# Designing a nanobody against a FeoA-like domain

The target is the ferrous iron transporter FeoA-like domain-containing protein from Candidatus Aminicenantes bacterium.

Target sequence: MVTIDLVDAPANTELEVLEINAGKTAKKRLISMGIHTGDKLIKYEGASWGPVLVKNITLNSTKIAIGRGLALRIWVGYAAKENS

Starting nanobody, numbered sequentially: QVQLVESGGGLVQAGGSLRLSCAVSGRTLSDFSMGWFRQAPGKEREFVAGIDSIGGSTYVADSAKGRFTISRDNAKNSVYLQMDSLKPEDTALYYCAALDIKAVLKSTGVDGLFYWGQGTQVTVSS

Here is the predicted structure of the unmutated complex.
Amino acid sequence: MVTIDLVDAPANTELEVLEINAGKTAKKRLISMGIHTGDKLIKYEGASWGPVLVKNITLNSTKIAIGRGLALRIWVGYAAKENS
Amino acid sequence: QVQLVESGGGLVQAGGSLRLSCAVSGRTLSDFSMGWFRQAPGKEREFVAGIDSIGGSTYVADSAKGRFTISRDNAKNSVYLQMDSLKPEDTALYYCAALDIKAVLKSTGVDGLFYWGQGTQVTVSS
């Protein structure tokens, strides 16, 4: 399993939310948006700047925009094939 | 009708400071994630700094970390880039950019709606 922040995570790949390393207010905002530890997300292909766009697969959500600063504090995991 | 107008660029000596302004008209600043970008001659446009629409979290590219600070003033509907300890390699055309969060959430595509200013030139002499 590869562990990475949500900003640098690959698009179009199933991601599991492992940890939200953010303050109390930021965590509450993520929870109200439907982002919880253990949820499965898929990240949309997007620009190299601005908010990170995801769908919560676990909840079958609509598109969610997560501010890039906050997305840097969300740790996700995904299955990677062995490469060099 | 959304317009972004940058100002505050100019010629400055290395080690100096400038403050760039981006005035937003047509809509309230809170509708947008805001960012500053720059493009030097012969190079691709690169991200410099951004500020989230809600919560006001800021993030700065590695090349500007510790030297540049992005901020906003909702009463003036404006975003600022404070640039300190300027270097010749900071010479570029600086653009303000706005991403409409509500439009991105309603879009069927992966790209959001982007608004760009015309840019303001920053020249840092050695």

Every structure and binding change described here is computed, not measured.

## CDR2 and the contacts around target Trp49

Problem: Binder Ser53 and Gly55, both in CDR2, make no steady contact with the target. What does S53W+G55E do?

Solution: Computed binding goes up, and this design becomes the template, the best so far, on which new replacements are made. Trp53 lies against target Pro51, Ala65, Ile66 and Gly67, while Glu55 forms a salt bridge with target Arg29. The broad ring probably buries exposed nonpolar surface, though this pair cannot apportion the credit.

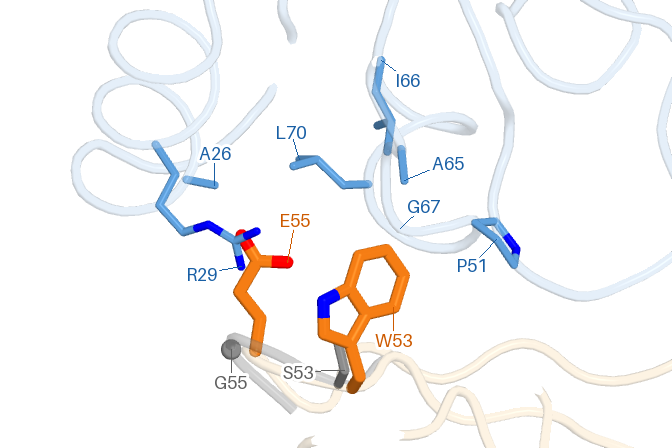
S53W+G55E near target Arg29, Pro51 and Ala65 to Gly67, with old side chains gray, new ones orange and target residues blue. Each close-up shows one of several predicted models, with close polar atoms joined by dashes; a bond that most other predictions lack is treated as absent in the text.

Problem: In CDR1, Gly35 grazes target Trp49. In CDR3, Val104 rests on target Leu53 and makes a backbone hydrogen bond to target Lys63. How does G35P+V104I fare?

Solution: It is predicted to bind worse, so the template stays. No reliable pose emerges to explain why. Proline could distort the binder's backbone, or isoleucine could crowd a close fit.

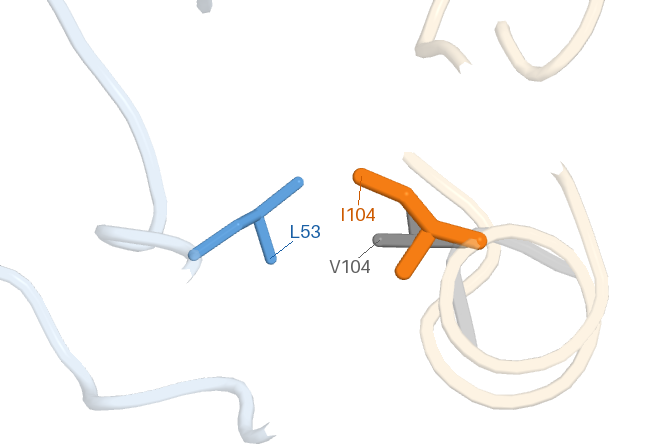
V104I beside target Leu53.

Problem: Tyr59 in CDR2 leans on target Arg68 and hydrogen-bonds to the backbone of target Gly50, while Ala97 in CDR3 just brushes target Trp49. What follows from Y59K+A97V?

Solution: Computed binding holds about level, and neither replacement is kept. Both new residues contact target Trp49, and Lys59 bonds to the backbone of target Ser48. However, Lys59 also sits near the like charge of target Arg68, and binder Asp52 and Ile54 lose contacts. Gains and losses may cancel.

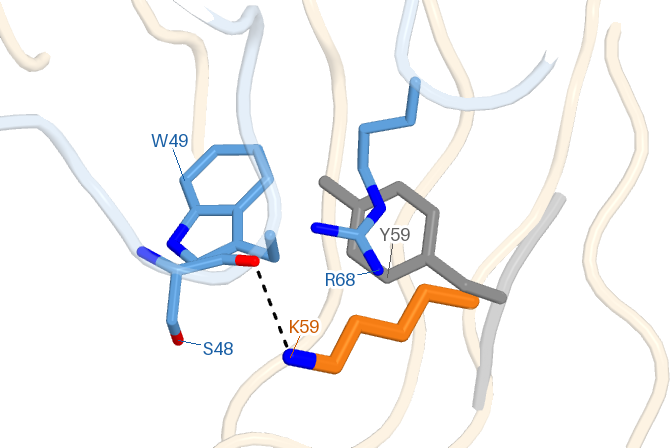
Y59K with target Ser48, Trp49 and Arg68, the old binder laid onto the new pose.

## The target's arginines and its Trp49–Pro51 loop

Problem: Binder Glu55 pairs with target Arg29, and Leu99 in CDR3 covers target Trp49 and Pro51. What happens with E55G+L99E?

Solution: The pair is predicted to impair binding and is set aside. The complex cannot be modelled with confidence, but burying a carboxylate against two largely nonpolar rings would plausibly be costly.

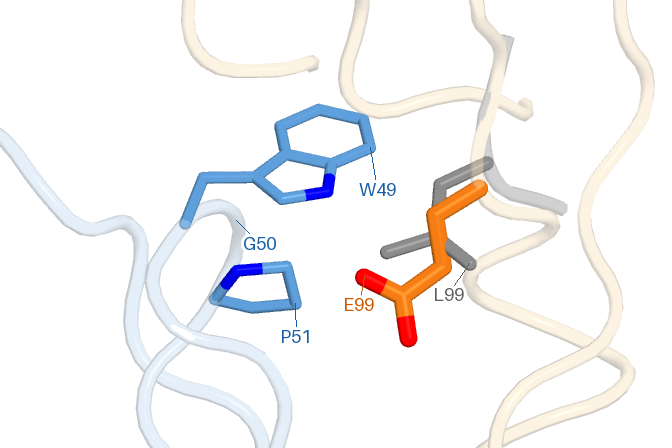
L99E next to target Trp49, Gly50 and Pro51.

Problem: Val110 in CDR3 lightly touches target Ala47 and Leu53, and binder Glu55 still has its salt bridge to target Arg29. What about E55G+V110E?

Solution: Predicted binding is essentially unchanged, as is the template. Gly55 only skims target Arg29, Glu110 finds no steady partner, and binder Asp52 gains a hydrogen bond to the backbone of target Leu70. The salt bridge seems dispensable, which points toward L99E in the previous design and toward Trp53 as the source of the earlier gain.

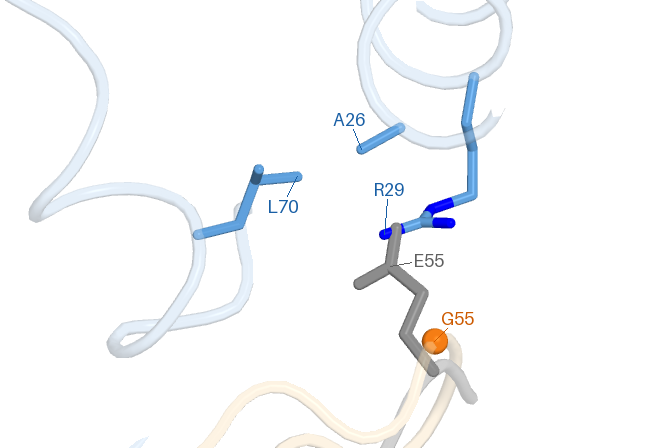
E55G near target Ala26, Arg29 and Leu70.

Problem: Ser33 in CDR1 barely reaches target Trp49, Gly50 and Pro51, while binder Tyr59 contacts target Gly50 and Arg68. Where does S33R+Y59F lead?

Solution: Computed binding goes down sharply, and the design is dropped. With no trustworthy pose, the cause is uncertain. Arginine brings charge to a mostly nonpolar patch near target Arg68, and phenylalanine lacks tyrosine's hydrogen-bonding hydroxyl.

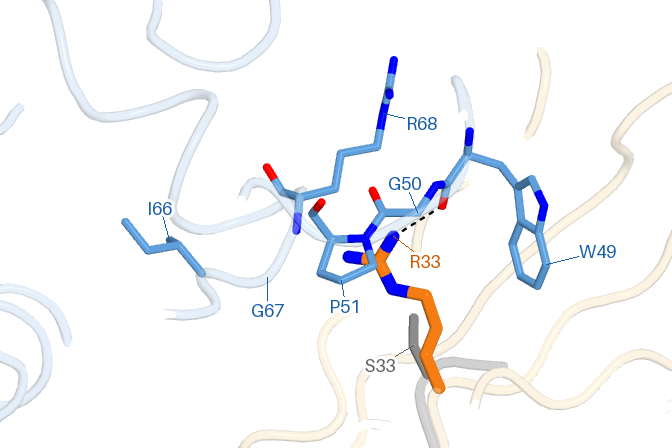
S33R among target Trp49 to Pro51 and Ile66 to Arg68.

Problem: Within CDR2, Ile54 rests against target Arg29 and Ser57 against target Gly69. Does I54L+S57D change anything?

Solution: It is predicted to bind about as well as the template, which stays. Asp57 keeps the Gly69 contact and adds a salt bridge to target Arg73, but Leu54 has no steady contact. The new ion pair may only offset the lost packing, or be worth little in water.

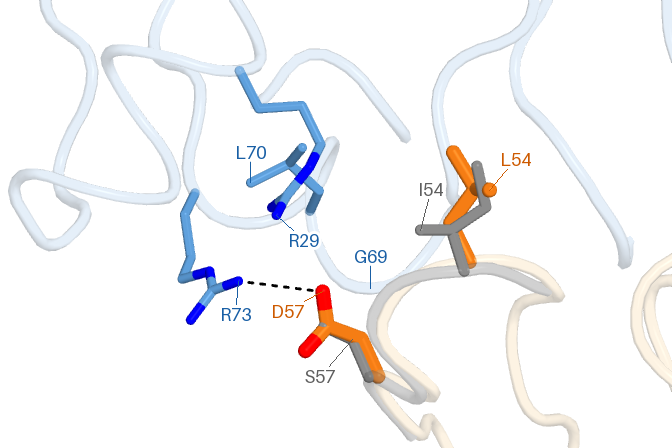
I54L+S57D with target Arg29, Gly69, Leu70 and Arg73.

## CDR3 along the target's strands, and binder position 59

Problem: Binder Ala97 sits at the edge of target Trp49, and binder Val104 meets target Leu53 and the Lys63 backbone. What is the effect of A97M+V104W?

Solution: This design is predicted to bind far worse and is discarded. The modelled pose is too uncertain to read. Both side chains grow considerably, so crowding is a reasonable guess, and it would also fit the loss in the design carrying V104I.

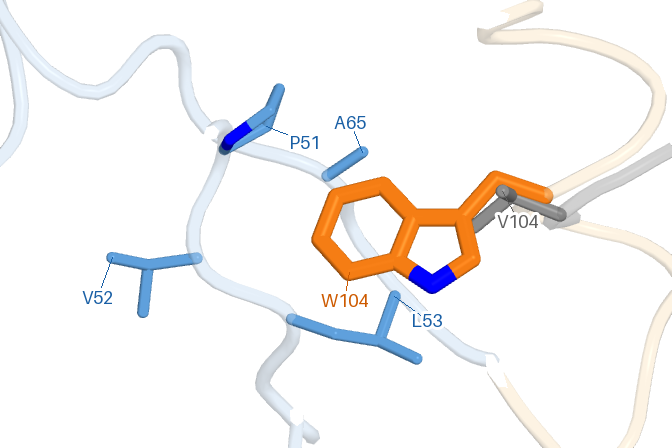
V104W beside target Pro51, Val52, Leu53 and Ala65.

Problem: Binder Tyr59 spans target Gly50 and Arg68, and Phe114 in CDR3 lies against target Trp49. How does Y59R+F114Y compare with the template?

Solution: Computed binding goes down, so the template stands. No dependable pose is available. Arg59 might be repelled by target Arg68, although a design with lysine here held level, so charge alone is a weak explanation. The added hydroxyl of Tyr114 might instead disturb the packing around Trp49.

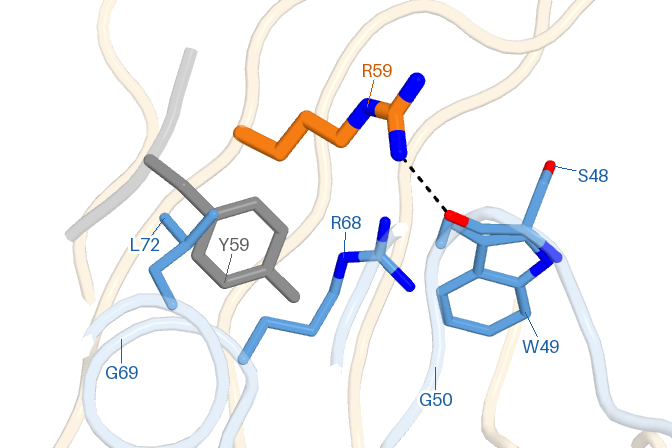
Y59R near target Ser48 to Gly50, Arg68, Gly69 and Leu72.

Problem: Take binder Tyr59 again, with its Gly50 hydrogen bond and Arg68 contact on the target, together with Ala97, which grazes target Trp49. What does Y59L+A97L give?

Solution: These replacements are predicted to impair binding and are not kept. The binder's placement is unresolved. Leucine cannot hydrogen-bond through its side chain as Tyr59 and Lys59 do, and position 97 may have room for valine but not for leucine or methionine.

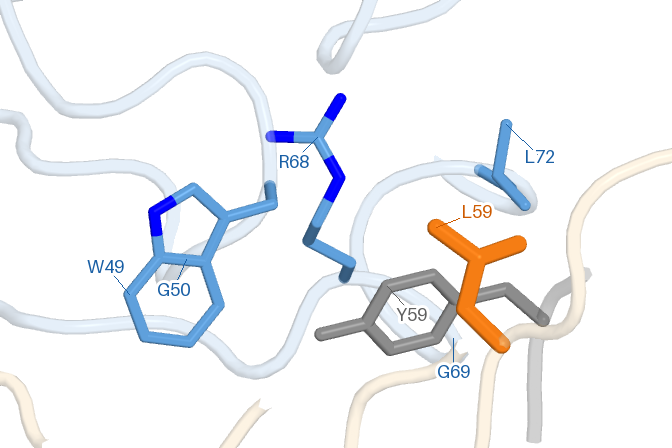
Y59L facing target Trp49, Gly50 and Arg68.

Problem: Leu105 in CDR3 contacts target Ala65, and binder Glu55 reaches target Arg29. What comes of E55P+L105F?

Solution: Predicted binding goes down, leaving the template in place. Pro55 makes no steady contact, while Phe105 touches target Lys63 as well as Ala65. Since losing the Glu55 salt bridge was tolerated before, these contacts do not explain the drop. Proline may strain CDR2, or the ring may fit poorly.

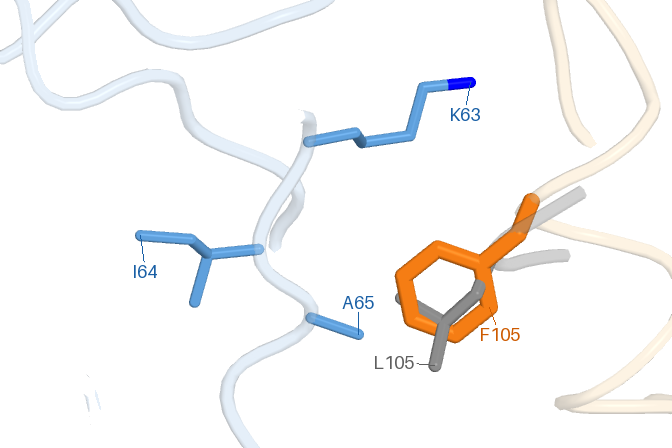
L105F against target Lys63, Ile64 and Ala65.

Problem: Thr58 in CDR2 has no steady target contact, whereas its neighbor Tyr59 engages target Gly50 and Arg68. How does T58S+Y59G turn out?

Solution: It is predicted to bind worse and is left behind. No convincing pose is found. Glycine removes the whole tyrosine side chain and loosens the backbone, which seems a likelier cause than the modest change at position 58.

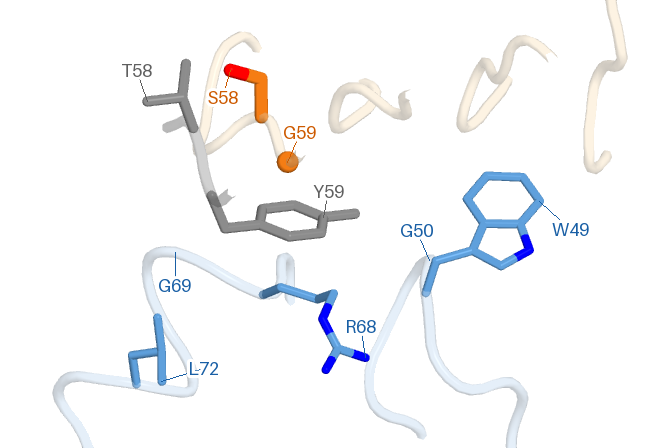
T58S+Y59G near target Trp49, Gly50 and Arg68.

Problem: Binder Val110 brushes target Ala47 and Leu53, and binder Glu55 pairs with target Arg29. What would you expect from E55G+V110K?

Solution: Computed binding hardly moves, and the template is retained. Lys110 lies against target Glu45, while Gly55 keeps only a faint contact with Arg29. Either charge is tolerated at position 110, suggesting that it sits at the interface's exposed rim.

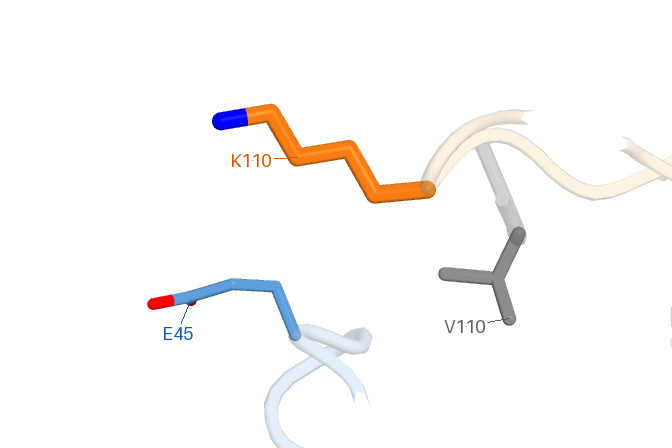
V110K with target Glu45, the old binder laid onto the new pose.

## The three CDRs around target Pro51 and Lys63 to Leu70

Problem: Binder Ser33 makes only glancing contact with target Trp49, Gly50 and Pro51, and binder Ile54 leans on target Arg29. What does S33W+I54Q do?

Solution: The pair is predicted to improve binding and enters the template. Trp33 now packs against all three loop residues. Gln54 contacts target Ile66 and Leu70 and hydrogen-bonds to the Gly67 backbone. Binder Glu55 moves from target Arg29 to Leu70 and Arg73, and binder Leu105 gains target Ile64, while binder Ser57 loses its Gly69 contact and Tyr59 its Gly50 bond.

Either replacement could drive the gain. Because tryptophan fits at position 33, any trouble from arginine there probably came from charge or shape more than size.

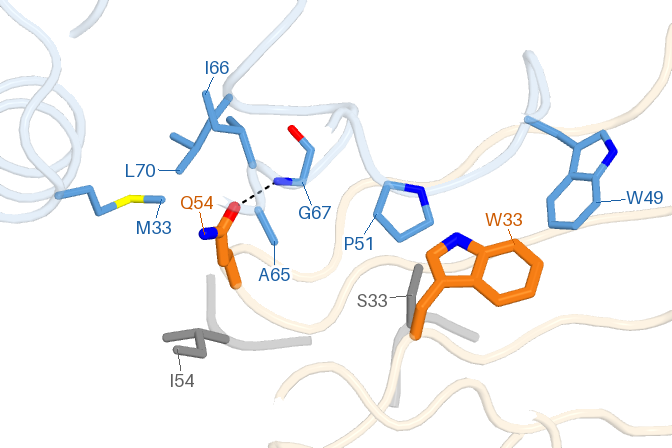
S33W+I54Q with target Trp49, Pro51, Ile66, Gly67 and Leu70.

Problem: In CDR3, Ser107 makes a backbone hydrogen bond to target Lys63, and Gly109 has no steady contact. What follows from S107Y+G109P?

Solution: Computed binding goes up, and both replacements join the template. Tyr107 keeps the same backbone bond, Pro109 has no steady contact either, and binder Glu55 loses its salt bridge to target Arg73. The contacts do not account for the gain. Proline may stiffen CDR3 in a useful shape, but that is conjecture.

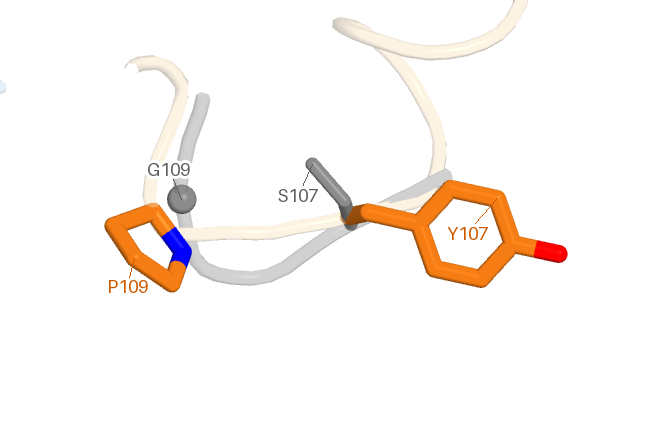
S107Y+G109P, with no target residue close enough to be drawn.

Problem: Binder Tyr59 now rests on target Trp49 and Arg68, and Ile101 in CDR3 on target Pro51. How does Y59Q+I101P fare?

Solution: It is predicted to bind much worse and is not adopted. Gln59 bonds to the backbone of target Gly50, but Pro101 only grazes target Ala65, and the pose shifts. Binder Asp52 and Val104 lose their hydrogen bonds, and Leu105 leaves Ala65. One new bond apparently cannot make up for the lost packing and a possibly reshaped CDR3.

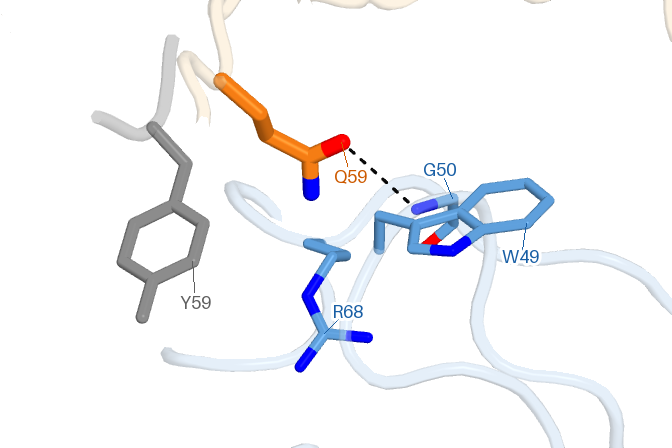
Y59Q beside target Trp49, Gly50 and Arg68.

Problem: Asp52 in CDR2 touches target Gly67 and hydrogen-bonds to the Gly69 backbone, while binder Phe114 lies on target Trp49. What is the result of D52T+F114L?

Solution: Computed binding goes down, and the template stays. Thr52 and Leu114 still touch Gly67 and Trp49 respectively, but the Gly69 bond is gone. Binder Trp33 also loses target Gly50, and binder Ile101 loses target Pro51. The missing bond and the smaller side chain at 114 may both loosen the fit.

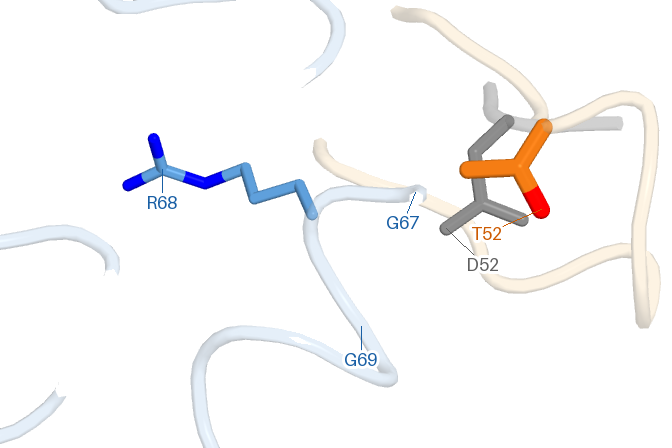
D52T next to target Gly67, Arg68 and Gly69.

## What the predictions favor

The best design overall carries S33W+S53W+I54Q+G55E+S107Y+G109P. It is predicted to bind far better than the starting nanobody, with moderate confidence in the modelled interface.

Its sequence: QVQLVESGGGLVQAGGSLRLSCAVSGRTLSDFWMGWFRQAPGKEREFVAGIDWQEGSTYVADSAKGRFTISRDNAKNSVYLQMDSLKPEDTALYYCAALDIKAVLKYTPVDGLFYWGQGTQVTVSS

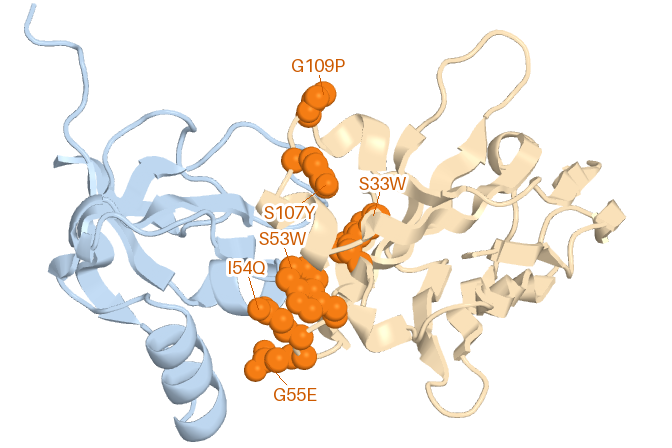
The whole final complex, with the target pale blue, the binder pale orange and side chains that differ from the start as orange spheres.

The predictions favor aromatic and nonpolar cover for the target's Trp49–Pro51 loop. Binder Trp33, Tyr59, Phe114 and framework Phe37 and Phe47 surround Trp49, while binder Trp33, Trp53, Leu99 and Ile101 meet Pro51. Trp53 also extends over target Ala65 to Gly67. Along the target's strands, the favored side chains are aliphatic: binder Val104 on Leu53, and Leu105 on Ile64 and Ala65.

The favored polar contacts go to the target's backbone: binder Asp52 to Gly69, Gln54 to Gly67, and the main chain at 104 and 107 to Lys63. Tyr107 and Pro109 are worth keeping together, though their benefit is unexplained. Salt bridges to the target's arginines show no clear predicted benefit.

Since every replacement came in a pair, the cautions are tentative. The predictions argue against charge at binder positions 33 and 99, side chains larger than valine at 97 and 104, and proline at 35, 55 or 101. They also favor leaving Asp52, Tyr59, Leu105 and Phe114 in place.